Target sequence, a SnoaL-like protein from Micromonosporaceae: MTDQNPLTTVPFQATAEQTRELLDWFDRYDAYARDLDTAAMADMGRFPLTVTTNDSRGECVTQQWDRDTFVQSMSMAATSAAISNLRHPAFLNADLAVVVTDSTVTTDGQTLHMRYADVMAKVAGEWRFTAMIQAGWGDLLNQ

Starting binder sequence, a nanobody (VHH) of 113 residues: QVQLQESGGGLVQAGGSLRLSCAASGNTDSLYYMGWYRQAPGKEREFVAAIILFGFKAYADSVKGRFTISRDNAKNTVYLQMNSLKPEDTAVYYCASDNGRYWGQGTQVTVSS

Here is the predicted structure of the unmutated complex.
Amino acid sequence: MTDQNPLTTVPFQATAEQTRELLDWFDRYDAYARDLDTAAMADMGRFPLTVTTNDSRGECVTQQWDRDTFVQSMSMAATSAAISNLRHPAFLNADLAVVVTDSTVTTDGQTLHMRYADVMAKVAGEWRFTAMIQAGWGDLLNQ
Amino acid sequence: QVQLQESGGGLVQAGGSLRLSCAASGNTDSLYYMGWYRQAPGKEREFVAAIILFGFKAYADSVKGRFTISRDNAKNTVYLQMNSLKPEDTAVYYCASDNGRYWGQGTQVTVSS
């Protein structure tokens, strides 16, 4: 009887079509964001939504956001800046993925680069945000 | 790769005002977060205020309504306007960026009663 290490199991590999479906979903989300349609953005989430971040002391900060908190937070972050997103999905299975986003934000001749992640799950057959992972927001959120 | 320089500290009487500045230089294209922290002798450093994404702001409860953070994007400079100063605001004030990866040298603020 061989002792099988589960870490040697071949991981799930998404098809091109599964990957395209999730990236197209994000294109729709980005269109709502460009239009500042925070209600439509919120409809693409599952609530309560988990937000995980860290603070300047290296402490982990985790919150649960309801829909109203999400809408308010996205409205406060609204900007006229040009935003370009490059997304890197990693499927854990057909219905669960972590998506890393490289975001480039350009305003007033200045360019900023951000990286963040989202946990995506199919809820009743539709992709939804279930968690957001933001670096460096902890000092703000603990207030 | 990033240098932060604070200025504007000094001695002021209770009830007075000071304006701190923090100029950022070097590779500033990743500076989506800039904030102010303070440390009084014998105490841990504490959060004061931060600004991210050119306008999203937060303040510690102890300074709300008295302190205002702002940013001049053209100069890569963040300001802390401190009004109605109290003796308990006495501390070294530090500018920080990139979630505490970069720190300035600090500027002393002393509030006399």

The site on the target includes a stretch of strand and loop carrying Thr107, Asp108, Gln110, Thr111, Leu112 and His113, and a stretch of loop and helix carrying Ala135, Gly136, Trp137, Asp139, Leu140 and Gln143. Helical Met76 and the segment from Asn54 to Arg57 complete it. Residues are numbered sequentially along each chain, without an antibody numbering scheme. All structures and effects on binding described here are inferred by computation, and none has been measured.

Each round makes substitutions in the template, meaning the best design so far. The first template is the starting nanobody, which cannot be placed on the target with confidence.

Round 1 puts valine in place of Thr28 and asparagine in place of Tyr32, both in the binder's CDR1. The pair is predicted to impair binding. Neither the template nor the variant has a reliable pose, so there are no contacts to explain the result. The starting design remains the template.

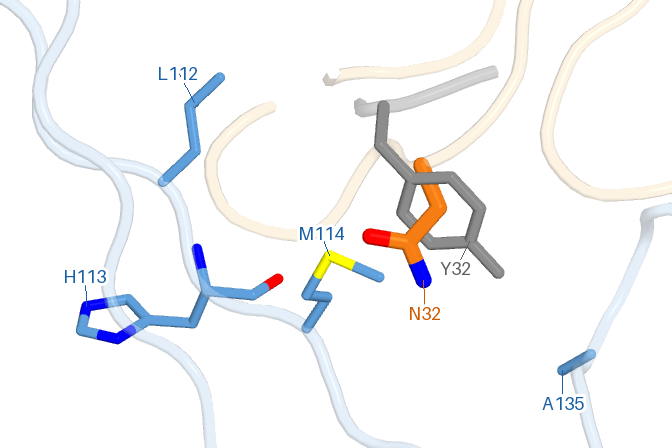
Asparagine in place of binder Tyr32, with the old side chain in gray, the new one in orange, and target Leu112, His113, Met114 and Ala135 in blue. Only one of the repeated predictions is pictured each time, with dashes for its possible hydrogen bonds; a bond that most other predictions lack is treated as absent in the text.

Round 2 tries glycine in place of Ala58 in CDR2, which is expected to help. The nanobody now takes a defined position, with Gly58 just grazing the target's Leu140. So light a contact is unlikely to contribute much itself. Removing the methyl group may relieve crowding, or glycine may allow a backbone shape that suits the site. Gly58 is carried forward.

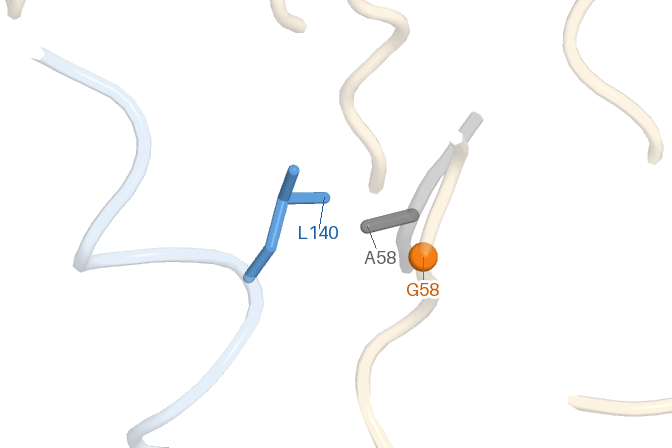
Glycine in place of binder Ala58, shown with target Leu140.

Round 3 combines phenylalanine in place of Tyr33 in CDR1 with arginine in place of Gly58. The variant is expected to be a much weaker binder. In the template, Tyr33 rests against the target's Gly136 and Trp137, and Gly58 lies at the edge of target Leu140. The variant can no longer be placed reliably. A long, charged side chain may fit poorly beside that leucine, or the tyrosine hydroxyl may matter, but the effects cannot be separated. Both substitutions are dropped.

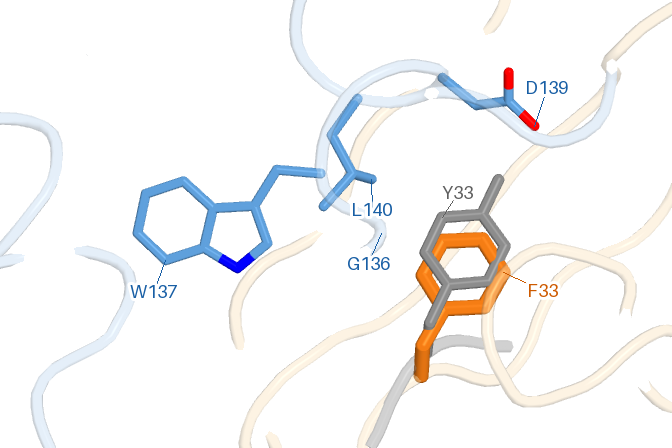
Phenylalanine in place of binder Tyr33, shown with target Gly136, Trp137, Asp139 and Leu140.

Round 4 places two substitutions in CDR2, isoleucine in place of Leu53 and tryptophan in place of Phe56. Predicted binding is about the same. Leu53 lies against the target's Val105, Leu112 and Met114, of which isoleucine keeps only Leu112. Tryptophan retains the contacts of Phe56 with target Met76 and Trp137, and exchanges Leu140 for Trp65 and Leu141. Gains and losses may cancel, or both positions may simply tolerate other hydrophobic shapes. The template is unchanged.

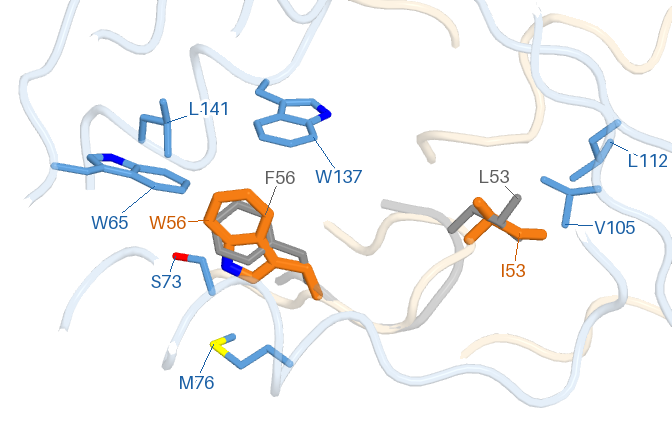
Isoleucine in place of binder Leu53 and tryptophan in place of Phe56, shown with target Trp65, Met76, Val105, Leu112, Trp137 and Leu141.

Round 5 tests tyrosine in place of Phe56 and is expected to make little difference. The ring still meets the target's Met76, Trp137 and Leu140 and now reaches Ser73, while the binder's Ala74 loses contact with target Asp108. The aromatic packing seems to accept a hydroxyl without profiting from it. Phe56 stays.

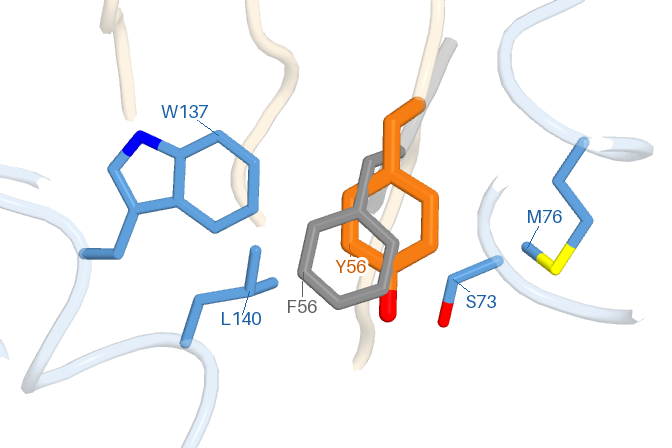
Tyrosine in place of binder Phe56, shown with target Ser73, Met76, Trp137 and Leu140.

In round 6, methionine in place of Phe54 in CDR2 is predicted to leave binding much as it is. Phenylalanine sits against the target's Ala77 and Val105, whereas the flexible methionine only brushes Val105. This suggests that the ring's packing here is dispensable. The substitution is not kept.

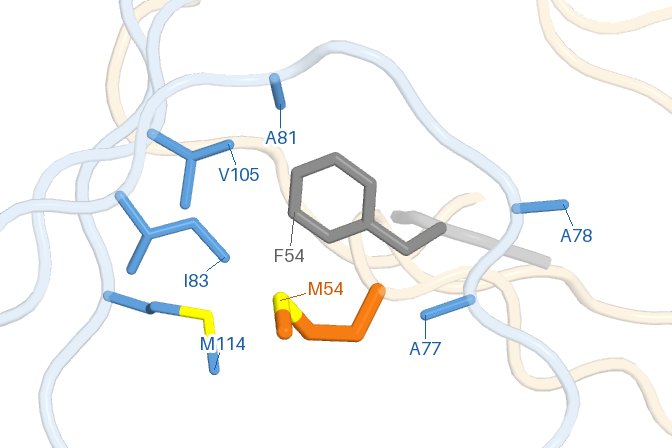
Methionine in place of binder Phe54, shown with target Ala77, Ile83, Val105 and Met114.

Round 7 puts tryptophan in place of Leu53, which is expected neither to help nor to hurt. The larger side chain keeps the target's Val105, Leu112 and Met114 and adds Ala81. The binder's Tyr32 also gains packing and a hydrogen bond with target Trp137. However, binder Phe54 leaves target Val105, and binder Asn76 loses its hydrogen bond to target Gln110. The added bulk appears to redistribute contacts with no net gain, and Leu53 stays.

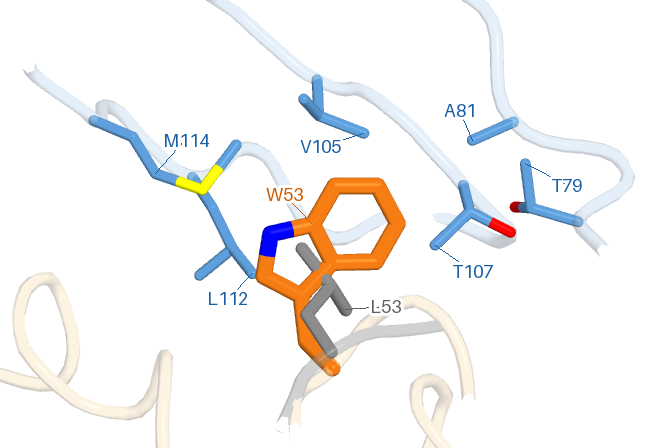
Tryptophan in place of binder Leu53, shown with target Ala81, Val105, Leu112 and Met114.

Round 8 tries histidine in place of Thr28, with no appreciable change in predicted binding. Threonine skims the target's Gln110, Thr111 and Leu112, and histidine skims only Thr111 and Leu112. A hydrogen bond between the backbones of binder Asp29 and target His113 disappears at no evident cost. The template keeps Thr28.

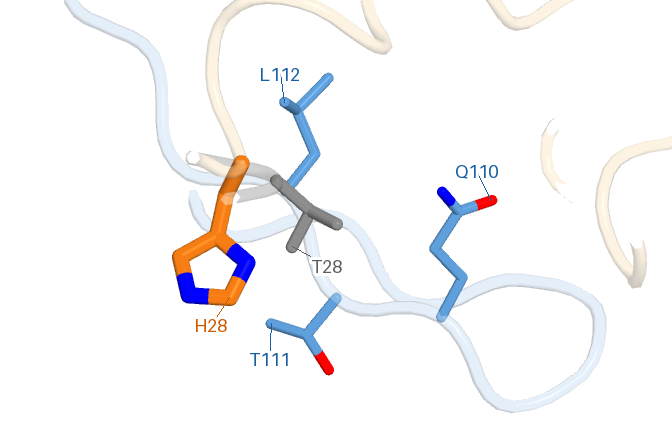
Histidine in place of binder Thr28, shown with target Gln110, Thr111 and Leu112.

Round 9 pairs glycine in place of Asp29 in CDR1 with tyrosine in place of Phe54. The variant is expected to bind about as well as the template. Glycine keeps the backbone hydrogen bond to the target's His113 but has no side chain to lay against it. Tyrosine holds on to target Ala77 and Val105, adds Ile83 and Met114, and hydrogen bonds to Ser103. The binder's Asn99 also meets target Asn54. These gains may offset the loss at position 29, though that is untested. Neither substitution is kept.

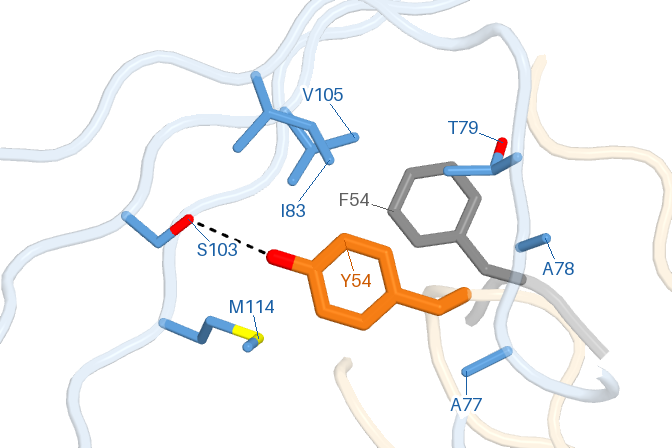
Tyrosine in place of binder Phe54, shown with target Ala77, Ile83, Ser103, Val105 and Met114.

Round 10 introduces valine in place of Gly55 and phenylalanine in place of Tyr59, both in CDR2. Together they are predicted to strengthen binding. Position 55 trades a faint contact with the target's Met76 for faint ones with Ala77 and Thr79, and either ring at 59 only grazes target Gln143.

Larger shifts occur nearby. Binder Phe54 gains packing against target Thr107 and Leu112, as does binder Asn73 against target Gln110. The binder's Leu53, Phe56 and Ala74 come away from target Leu112, Leu140 and Asp108, respectively. Valine restricts the backbone more than glycine and may reseat the loop, but neither substitution can be credited alone. Both enter the template.

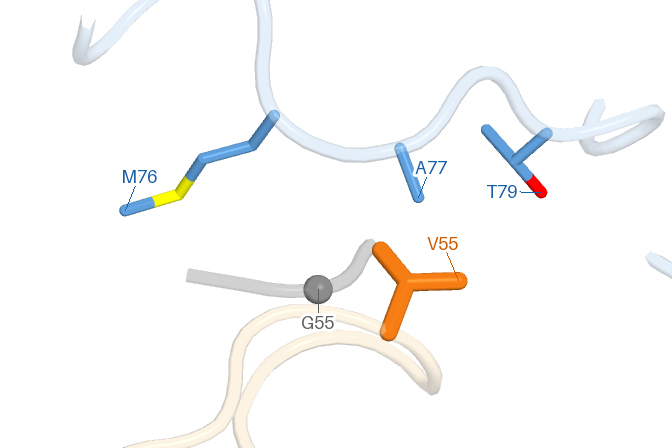
Valine in place of binder Gly55, shown with target Met76, Ala77 and Thr79.

Round 11 combines tyrosine in place of Phe54 with glutamine in place of Gly100 in CDR3. This is predicted to weaken binding severely. In the template, Phe54 nestles against the target's Val105, Thr107 and Leu112, and Gly100 lightly meets target Ser56. The variant has no dependable pose. Since tyrosine is tolerated in round 9, a lack of room or flexibility at position 100 is a plausible cause. CDR2 has changed since then, however, so tyrosine could also be responsible. Both are discarded.

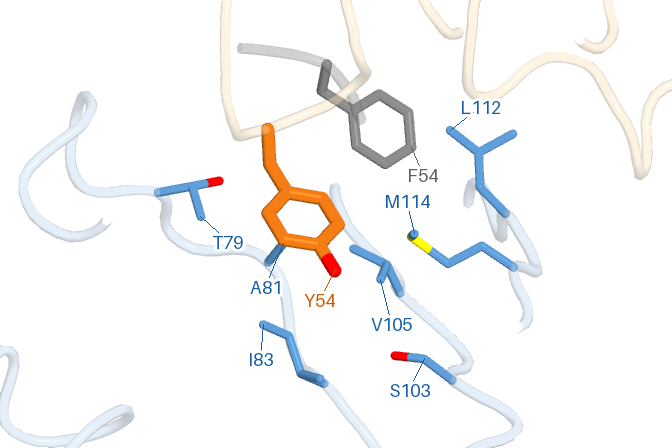
Tyrosine in place of binder Phe54, laid onto the template's pose, with target Ile83, Ser103, Val105, Leu112 and Met114.

Round 12 puts threonine in place of Tyr32 and arginine in place of Tyr33, a pair that is expected to hurt. Tyr32 leans on the target's Met114 and hydrogen bonds to the backbone of Ala135, while threonine bonds to the backbone of target His113 instead. Tyr33 lightly touches target Gly136 and Asp139, and arginine presses on Gly136 without forming a salt bridge to the aspartate. Binder Phe54 gains contact with target Gln110, but binder Asp29 loses its backbone bond to His113. Removing neighboring aromatic rings may cost CDR1 some of its fit. The template stands.

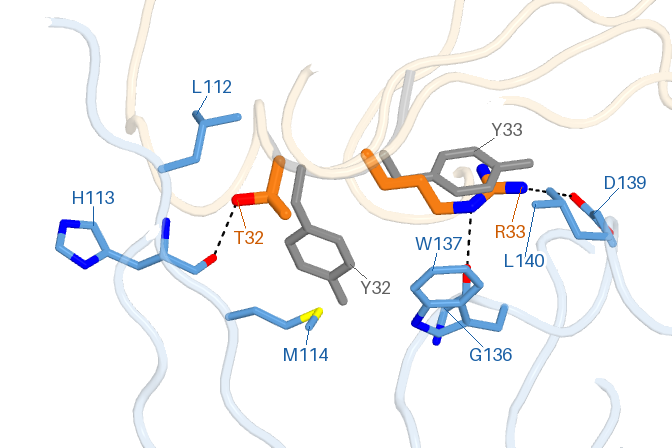
Threonine in place of binder Tyr32 and arginine in place of Tyr33, shown with target His113, Met114, Gly136 and Asp139.

Round 13 tries isoleucine in place of Thr28 and glutamine in place of Leu31, both in CDR1. The pair is predicted to improve binding. Both old residues just reach the target's Leu112. Isoleucine extends that light touch to target Gln110 and Thr111, and glutamine makes no lasting contact.

Binder Asp29 now uses its side chain to hydrogen bond with the backbone and side chain of target His113, replacing the bond between backbones. Binder Leu53 regains target Leu112, while binder Tyr32 loses its packing with target Met114 and its bond to Ala135. The benefit may come from CDR1 settling differently along the target strand, though each substitution's share is unknown. Both are carried forward.

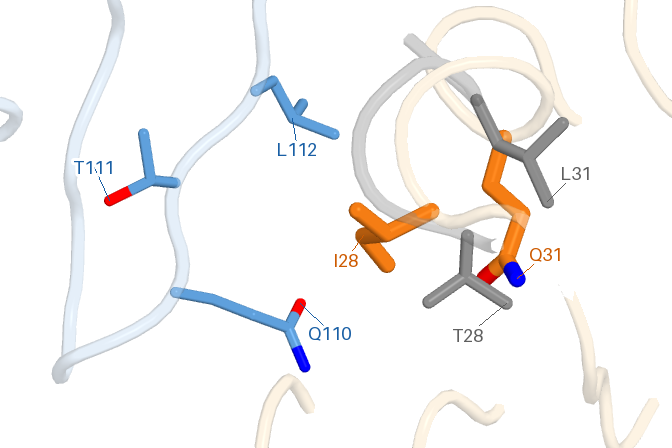
Isoleucine in place of binder Thr28 and glutamine in place of Leu31, shown with target Gln110, Thr111 and Leu112.

In round 14, alanine in place of Tyr32 is expected to be roughly neutral. In this template the tyrosine only brushes the target's Leu112, Ala135 and Gly136, which may be why its ring can be spared. Alanine tucks against Leu112, and binder Asn73 gains a hydrogen bond to target Asp108. Tyr32 is retained.

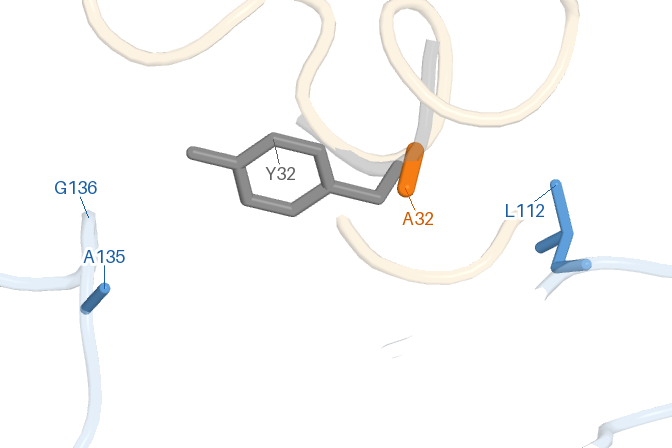
Alanine in place of binder Tyr32, shown with target Leu112, Ala135 and Gly136.

Round 15 tests tyrosine in place of Phe56 on the current template. Predicted binding hardly moves. The ring stays against the target's Trp137 and exchanges Met76 for Ala77 and Thr79. As in rounds 4 and 5, an aromatic ring on Trp137 seems to suffice. The template is unchanged.

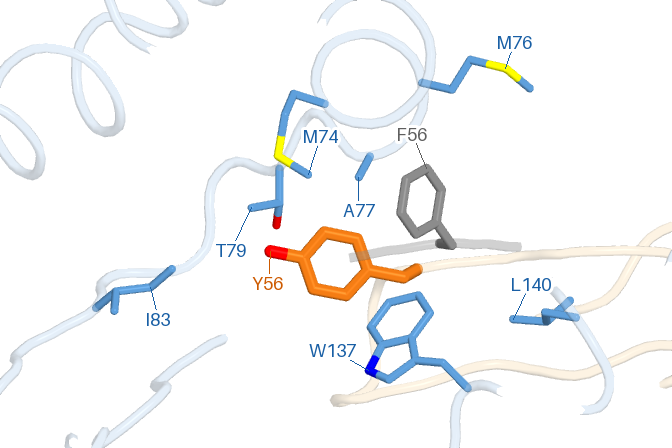
Tyrosine in place of binder Phe56, shown with target Met76, Ala77, Thr79 and Trp137.

The best design overall is the one from round 13: QVQLQESGGGLVQAGGSLRLSCAASGNIDSQYYMGWYRQAPGKEREFVAAIILFVFKGFADSVKGRFTISRDNAKNTVYLQMNSLKPEDTAVYYCASDNGRYWGQGTQVTVSS

It differs from the start by Ile28, Gln31, Val55, Gly58 and Phe59, and is expected to be a far stronger binder. Its interface is predicted with moderate confidence.

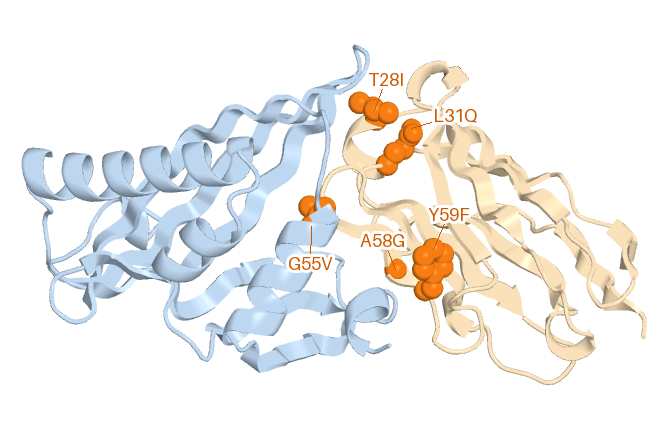
The whole final complex, with the target in pale blue, the binder in pale orange, and the side chains that differ from the start as orange spheres.

For this target, the predictions favor a hydrophobic CDR2 surrounded by polar contacts. The binder's Ile52 and Phe56 cover target Trp137, with Phe56 also on Met76. Binder Leu53 and Phe54 cover target Leu112, with Phe54 also on Thr107. Exact shape seems to matter little here: position 56 accepts each aromatic residue tried, and 53 and 54 accept other sizeable hydrophobic side chains, with no predicted gain from extra bulk.

Around this core, the models favor side chains that can hydrogen bond. Binder Asp29 pairs with target His113, binder Tyr37 with target Asp139, binder Arg71 with target Gln110, and binder Asn99 with target Asn54 and the backbone of Asp55. The framework also supplies backbone bonds from Asn73 to target Gln110 and from Asp61 to target Gln143, and lays the ring of Phe47 across target Asp139, Leu140 and Gln143.

The retained substitutions touch the target lightly or not at all, so they probably act by positioning the loops. The predictions favor glycine at binder position 58, valine at 55 together with phenylalanine at 59, and isoleucine at 28 together with glutamine at 31. They disfavor Val28 with Asn32 and Thr32 with Arg33, and strongly disfavor Phe33 with Arg58 and Tyr54 with Gln100. Because all of these setbacks come from paired substitutions, keeping the binder's Tyr33, Gly58 and Gly100 is the cautious choice.